Changing a nanobody's interface with ribonuclease H

The starting design is a 113-residue nanobody (VHH) that sits across strands, a helix and neighboring loops of ribonuclease H from Planctomycetes bacterium MalM25.

Target sequence: MPRYHAYAHGLSAHPDGLGSYAAIAVTPTSRRVIQHAYRHTTADRMAIRAATSALRSCPAGSSVRLYLDRRRVYDAIASGNLERWRLDSWKARVGGKPIKHADLWRDLDNAAADRDVVVALANRDDDNFSECVRLARGAAQSPLKLTDRGYRPTPTRSSRPSQRPTNRPTSRPLQAGDPCPKCQVSVTRREVTGQTRKPGQRYCWAWLLRCPNCGARYQTKQGRRRIESNPPSPASA

Starting nanobody: QVQLQESGGGLVQPGGSLRLSCAASGTLSSLFYMGWYRQAPGKERELVASIFDDGWSDYAESVEGRFTISRDNVKNTLYLQMNSLKPEDTAMYYCRDFFYQSWGQGTQVTVSS

Folding the sequences together gives this model.
């Protein structure tokens, strides 16, 4: 069987609203293209659907190199998050509520399990990835939209308890493995690379905590590194 | 080369049901991504529902909850179960294989009292 190169891109026009995705799967002798738009969805949901559709455009049992630009989807595959969430029955370890986007993560896990997948971050200069982005944007202009069945709009302010920020003292800072304050999925350590230094800066971030589901980032003092006289400047995460 | 033949259309009253079938034939061993489109007079052909060979599917907003796409991979047959039919569902319905870009000749569905 030939190796497939698959490309995925999803977007949304606003936090909640019109979204779209495209997927391209190629071999030297074939090119498979999917693009769809959804009236009510999110960028995260479109990125997960894009990856799933890209994998499903490749035959079961195939070898697939999957290129995408959504770190959260990359980490779900490359960092073993899908396996951890599956073992937890797609629920938060604390509180037992479904993780955000559990429906789509389950679909992605199913598609990936039937294939030999290697995920890579897309190169924006790649012709196939650039076309994937263009197709996703073009799909949003179609007057006809599909339904994102698992989409639940964020409750309005009037239907939610007040979320006034409370600066309650805690005895322990957030750590890797702790539930994300927003979505309950365990946060993980993420290396910070390529960060730009400001004049006179005495500390940089070596790592931060990131929710692999919602993408929220949390800086802690444990993740800081003192800048030496000639410190490196890793790429930003 | 893939040939697609639709069947199961007809005249039905509002609220009624129909089941469309699409038989695929040709030199292909399997089909990966198929769908149903419809075209009402004077309108563009629109996607109604799509399905991968493993059953993962999507629906147009206008038919969600009323239509069900399914397939039989052994018989290479695609189905569309249409319930709670409305006059707005009146159209010529076409089967498509997305990756070979093949179309059937269509089957007419007419919803009228």
């Amino acid at each position: 069987m030939p190796r497939y190169h698959a490309y995925a891109h999803g977007l949304s026009a606003h936090p909640d609203g019109l979204g779209s995705y495209a997927a391209i799967a190629v071999t030297p002798t074939s090119r498979r293209v999917i693009q769809h738009a959804y009236r009510h969805t999110t960028a995260d949901r479109m990125a997960i659907r894009a990856a799933t559709s890209a994998l499903r455009s490749c035959p079961a049992g195939s070898s697939v190199r999957l290129y995408l630009d959504r770190r959260r989807v990359y980490d779900a595959i490359a960092s073993g998050n899908l396996e951890r969430w599956r073992l937890d029955s797609w629920k938060a370890r604390v509180g037992g509520k479904p993780i955000k986007h559990a429906d789509l993560w389950r679909d992605l896990d199913n598609a990936a399990a039937d294939r030999d997948v290697v995920v890579a971050l897309a190169n924006r200069d790649d012709d196939n990835f650039s076309e994937c982005v263009r197709l996703a944007r073009g799909a949003a202009q179609s007057p006809l939209k599909l339904t994102d069945r698992g989409y639940r709009p964020t409750p309005t302010r009037s239907s939610r308890p007040s979320q006034r920020p409370t600066n309650r003292p805690t005895s322990r800072p957030l750590q890797a493995g702790d539930p994300c304050p927003k979505c309950q999925v365990s946060v993980t350590r993420r290396e910070v690379t390529g960060q730009t230094r400001k004049p006179g800066q005495r500390y940089c971030w070596a790592w931060l905590l990131r929710c692999p589901n919602c993408g929220a980032r949390y800086q802690t003092k444990q993740g800081r590194r003192r800048i030496e006289s000639n410190p490196p400047s890793p790429a930003s995460a | 080369q893939v040939q697609l033949q639709e069947s199961g259309g007809g005249l039905v009253q509002p609220g009624g049901s129909l089941r469309l079938s699409c038989a695929a034939s040709g030199t292909l061993s399997s089909l990966f991504y198929m769908g149903w489109y419809r075209q009402a007079p004077g309108k563009e052909r629109e996607l109604v529902a799509s399905i991968f060979d493993d059953g993962w599917s999507d629906y147009a907003e206008s038919v969600e909850g009323r239509f069900t796409i399914s397939r039989d991979n052994v018989k290479n047959t695609l189905y569309l179960q249409m319930n709670s039919l409305k006059p707005e569902d009146t159209a010529m319905y076409y089967c498509r294989d997305f990756f070979y870009q093949s179309w059937g000749q269509g089957t007419q569905v007419t919803v009228s009292s």

Structures and outcomes here are computed rather than measured, with each change's effect inferred from the predicted interface. Residues are numbered sequentially along each chain, without an antibody numbering scheme.

The binder's Tyr33 (CDR1), Phe52 (CDR2) and Phe99 (CDR3) gather around target Ile34. In CDR2, Trp56 lies against the target's helix, while Asp54 and Asp58 form salt bridges with target Arg56 and Arg49, respectively. The framework also takes part, pairing Glu61 with target Arg39. This design is the first running best.

1. How does F52V/F99I compare with the starting design? Result: The mutant is strongly disfavored by the calculation and is set aside. Binder Phe52 rests against target Ile34, Ser53 and Arg56, and binder Phe99 against target Arg32, Ile34 and Ser57. With both rings replaced, the nanobody cannot be placed reliably. Valine and isoleucine are still hydrophobic, which suggests that size or shape matters at one or both positions.

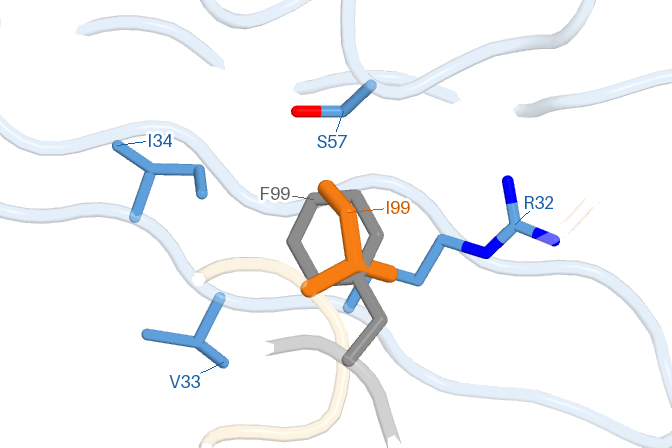
F99I is shown near target Arg32, Val33, Ile34 and Ser57, with the old side chain gray, the new one orange and the target's residues blue. Each close-up shows one of several predicted models, with close polar atoms joined by dashes; the description keeps to bonds found in a majority of the models.

2. What does S57R do in CDR2? Result: The calculation disfavors it, so Ser57 stays. Binder Ser57 makes a backbone hydrogen bond to target Arg149, whereas the arginine holds no lasting contact. A long, positive side chain next to a target arginine may be repelled and shift the backbone out of reach.

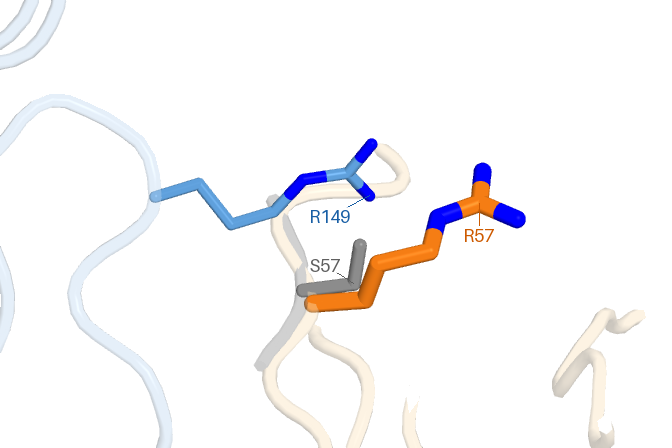
S57R is shown beside target Arg149.

3. What happens with Q101N in CDR3? Result: This change is favored by the calculation, and the mutant becomes the running best. Neither glutamine nor the shorter asparagine keeps a steady hold on the target. Elsewhere, binder Trp56 gains a contact with target Arg49. The effect may be indirect, since contacts at position 101 do not explain it.

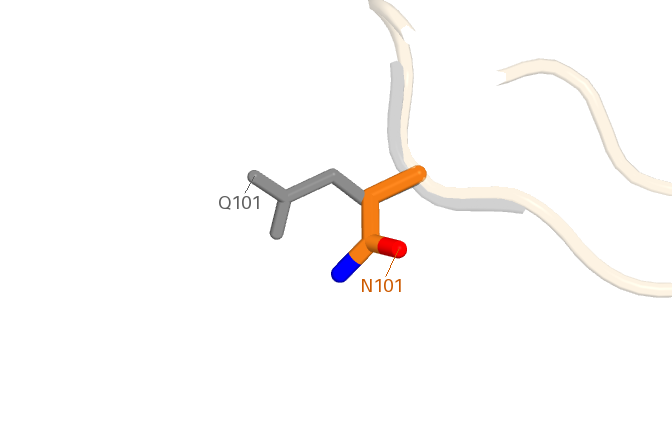
Q101N is shown with no target residue close enough to draw.

4. How does F32L/D58E fare? Result: The calculation favors the pair, and both changes join Q101N in the running best. In CDR1, Phe32 lies against target Arg32 and Pro59, while Leu32 meets target Ser57, Cys58 and Pro59. In CDR2, Glu58 retains the aspartate's salt bridge to target Arg49, its hydrogen bond to target Tyr38 and its packing against Tyr38 and Leu146. A contact between binder Glu46 and target Leu144 is lost. Leucine may fit its patch better, or the longer acid may reach its partners more easily, but neither change is tested alone.

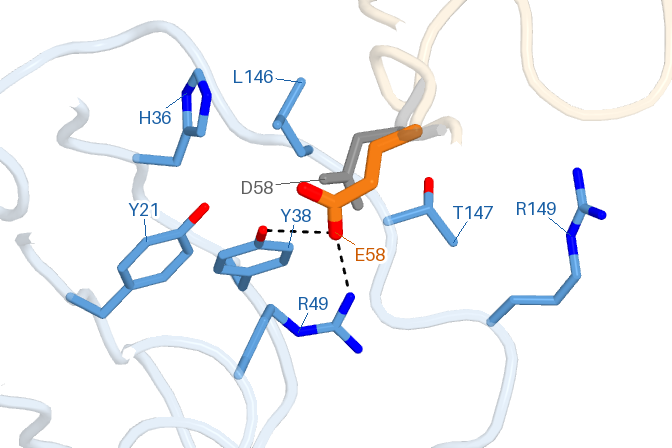
D58E is shown among target residues including Tyr38, Arg49 and Leu146.

5. What follows from W56H/E58W/F99Y? Result: This combination is heavily disfavored, and the running best stands. Binder Trp56 lies along target Arg49, Thr52, Ser53 and Arg56 and hydrogen-bonds to target Asp107, a surface that histidine would cover less fully. Tryptophan at binder position 58 removes the charge paired with target Arg49, and tyrosine at 99 adds a hydroxyl to a ring beside target Ile34. The mutant has no dependable predicted arrangement, and any of these changes could be responsible.

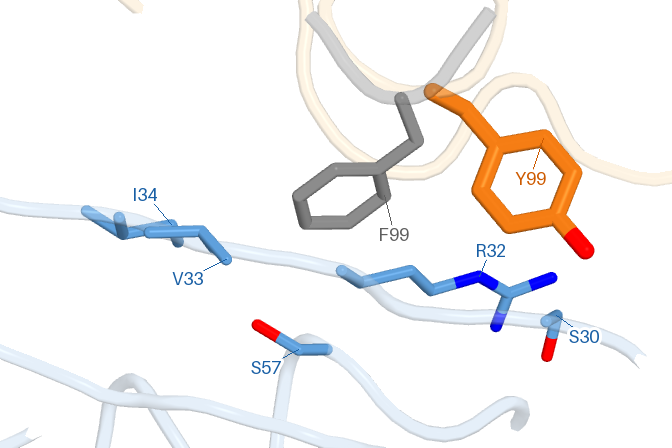
F99Y is laid onto the earlier design's pose, near target Arg32, Ile34 and Ser57.

6. What is the effect of F52Q/W56M, both in CDR2? Result: The calculation disfavors the mutant by a wide margin, and neither change is kept. Both original rings lie against target Ser53 and Arg56. Their replacements are flexible, and the nanobody's position becomes uncertain. Polar glutamine is plausibly a poor neighbor for target Ile34, though its effect cannot be separated from the methionine's.

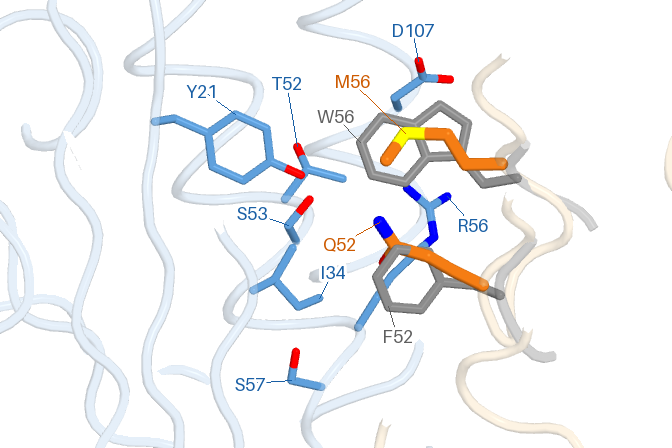
F52Q/W56M is laid onto the earlier design's pose, near target Ile34, Ser53, Arg56 and Asp107.

7. How does F52W/F99N compare? Result: It is strongly disfavored, leaving the running best as it is. Both phenylalanines beside target Ile34 are replaced, one by a bulkier ring and the other by a small amide, and no trustworthy placement emerges. Crowding at binder position 52 and lost hydrophobic contact at 99 are both possible causes.

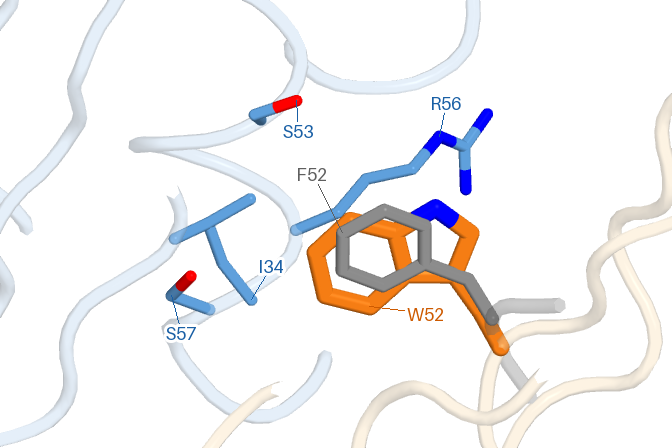
F52W is shown with target Ile34, Ser53, Arg56 and Ser57.

8. What does S30R/L32G/W56S do? Result: The calculation strongly disfavors this mutant, and it is dropped. Binder Ser30 has no stable contact to lose, but glycine removes the leucine that meets target Ser57, Cys58 and Pro59, and serine removes the tryptophan along the helix. Arginine also adds positive charge facing an arginine-rich surface. The modelled complex is too uncertain to show new contacts or single out a cause.

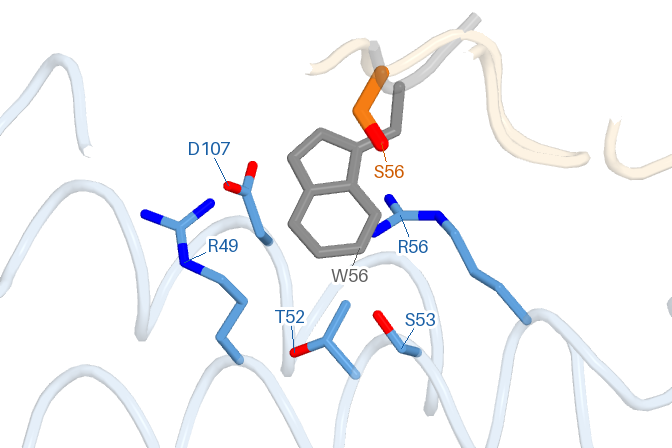
W56S is laid onto the earlier design's pose, with target Arg49, Thr52, Ser53, Arg56 and Asp107.

9. What does S30D/W56S/Y100T do? Result: The mutant is favored by the calculation, and all three changes enter the running best. Binder Asp30 forms a salt bridge with target Arg32, where serine had no steady partner. Binder Ser56 gives up the tryptophan's broad packing and its bond to target Asp107, and hydrogen-bonds to target Arg56 instead. Position 100 in CDR3 has no lasting contact before or after. The new charge pair is a plausible contributor, though it is not isolated. Since W56S also appears in mutant 8, losing the tryptophan is unlikely by itself to explain that result.

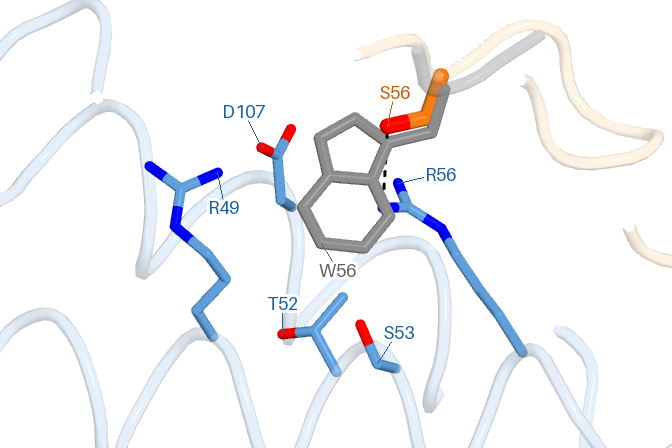
W56S is shown with target Arg49, Thr52, Ser53, Arg56 and Asp107.

10. How does F99L fare in CDR3? Result: This single change is sharply disfavored, so Phe99 stays. The ring fits against target Arg32, Ile34 and Ser57, and with leucine the nanobody has no well-defined position. Here the effect belongs to one residue. Hydrophobicity alone seems insufficient, and a need for phenylalanine's flat, nonpolar ring would also fit the mutants carrying isoleucine, tyrosine or asparagine here.

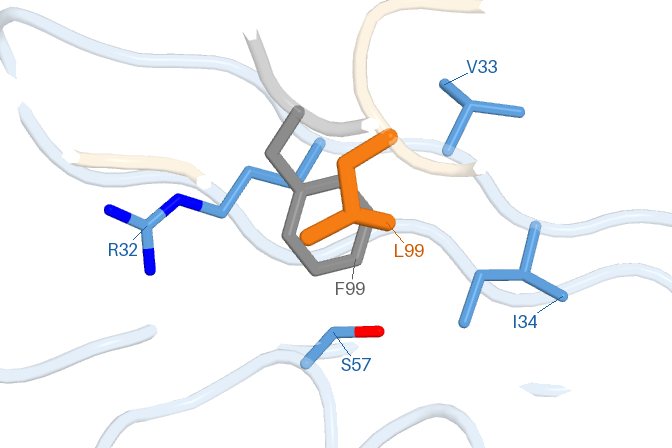
F99L is shown with target Arg32, Val33, Ile34 and Ser57.

11. What happens with F52H/S56T? Result: The calculation heavily disfavors the pair, and neither change carries forward. Histidine puts a smaller, more polar ring where binder Phe52 meets target Ile34, Ser53 and Arg56. Threonine keeps a hydroxyl like the one bonding to target Arg56 but adds a methyl group. Poorer packing at position 52 is a reasonable guess, although the mutant yields no reliable complex in which to check it.

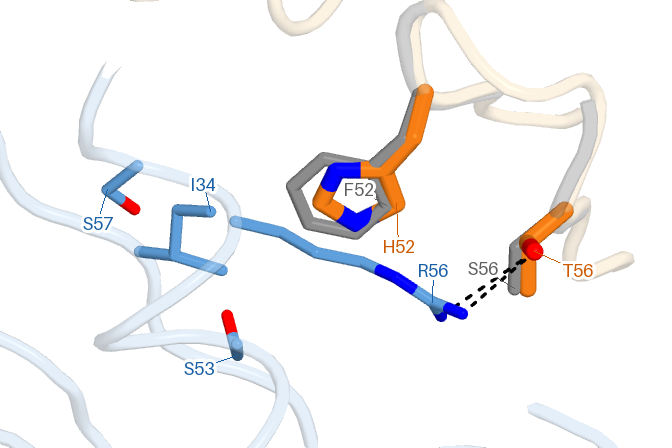
F52H/S56T is shown with target Ile34, Ser53, Arg56 and Ser57.

12. What is the effect of Y33N/Y59F? Result: The running best holds, as the mutant is strongly disfavored. Binder Tyr33 leans on target Ile34 and hydrogen-bonds to target His36, and asparagine is probably too short to do both. Binder Tyr59 lies against target Arg149 and shares a backbone hydrogen bond with target Thr147, roles that phenylalanine could in principle fill. This casts suspicion on Y33N, but the changes come together and the mutant's placement is unresolved.

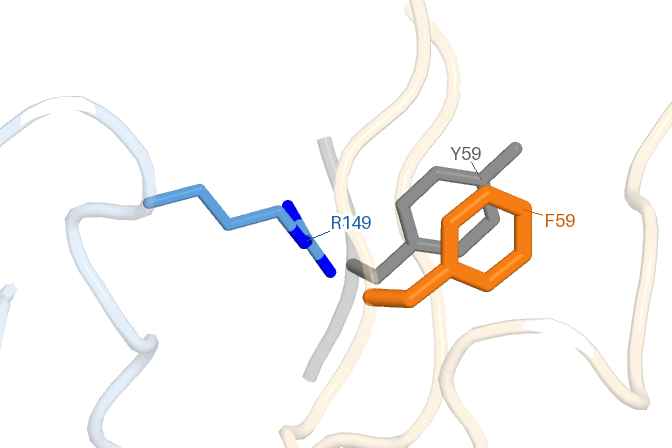
Y59F is shown beside target Arg149.

13. How does S50T/F52Y compare? Result: It is disfavored by a large margin and is not kept. Binder Ser50 only grazes target His36, while binder Phe52 sits between target Ile34 and the helix. The changes add just a methyl group and a hydroxyl, yet no convincing arrangement is found. This region may have little room for extra atoms, or no partner for a buried hydroxyl.

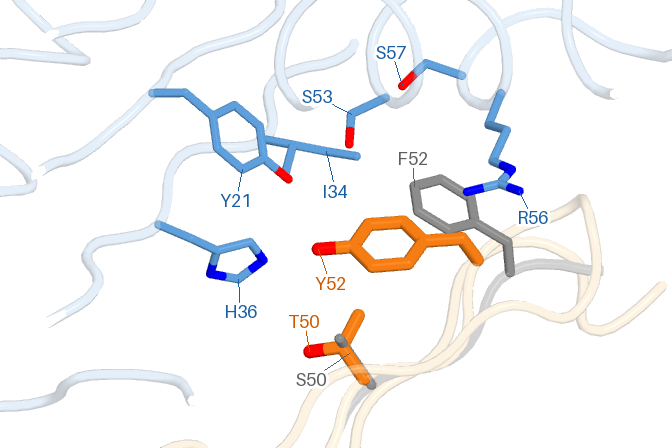
S50T/F52Y is laid onto the earlier design's pose, near target Ile34, His36, Ser53 and Arg56.

14. What follows from D30G/S57T/F99L? Result: The calculation strongly disfavors it, and the running best is unchanged. Glycine removes the acid paired with target Arg32, threonine adds a branch beside the backbone bond to target Arg149, and leucine replaces the ring against target Ile34. The new contacts cannot be assigned with confidence. Given mutant 10, F99L could be enough to account for the result, so little can be concluded about the other changes.

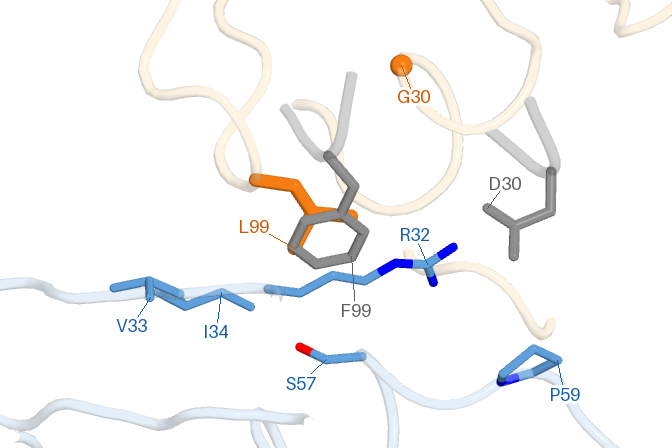
D30G/F99L is shown with target Arg32, Val33, Ile34, Ser57 and Pro59.

The best design overall is mutant 9, which carries S30D/F32L/W56S/D58E/Y100T/Q101N. The calculation strongly favors it over the starting design and predicts its interface with confidence.

Final nanobody: QVQLQESGGGLVQPGGSLRLSCAASGTLSDLLYMGWYRQAPGKERELVASIFDDGSSEYAESVEGRFTISRDNVKNTLYLQMNSLKPEDTAMYYCRDFFTNSWGQGTQVTVSS

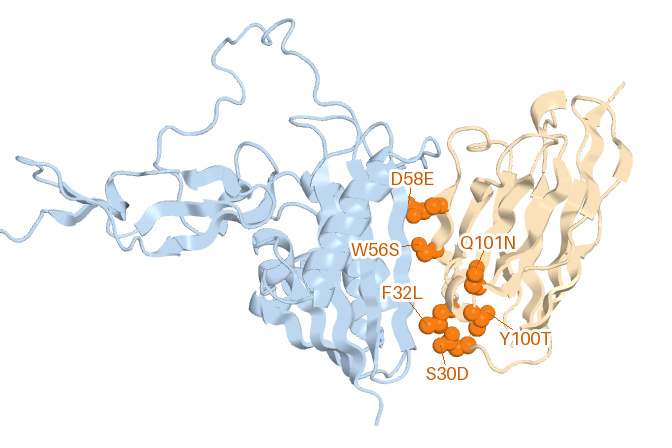
The whole final complex is shown with the target pale blue, the binder pale orange and the side chains that differ from the start as orange spheres.

Against this target, the predictions favor an aromatic core of binder Tyr33, Phe52 and Phe99 around target Ile34. The evidence is most direct for Phe99. Every mutant that replaces Phe52 or Tyr33 is strongly disfavored too, but each carries another change.

Around that core, the favored design sets acids against the target's arginines: binder Asp30 with Arg32, Asp54 with Arg56, Glu58 with Arg49, Glu61 with Arg39 and Glu64 with Arg149. Binder Ser57, Tyr59 and Glu61 add backbone hydrogen bonds to the target loop running from Lys145 to Arg149. Leucine suits binder position 32, and a small serine can serve at 56, at least alongside their companion changes. The predictions argue against arginine at binder position 57, and against exchanging the core rings for smaller, bulkier or more polar side chains.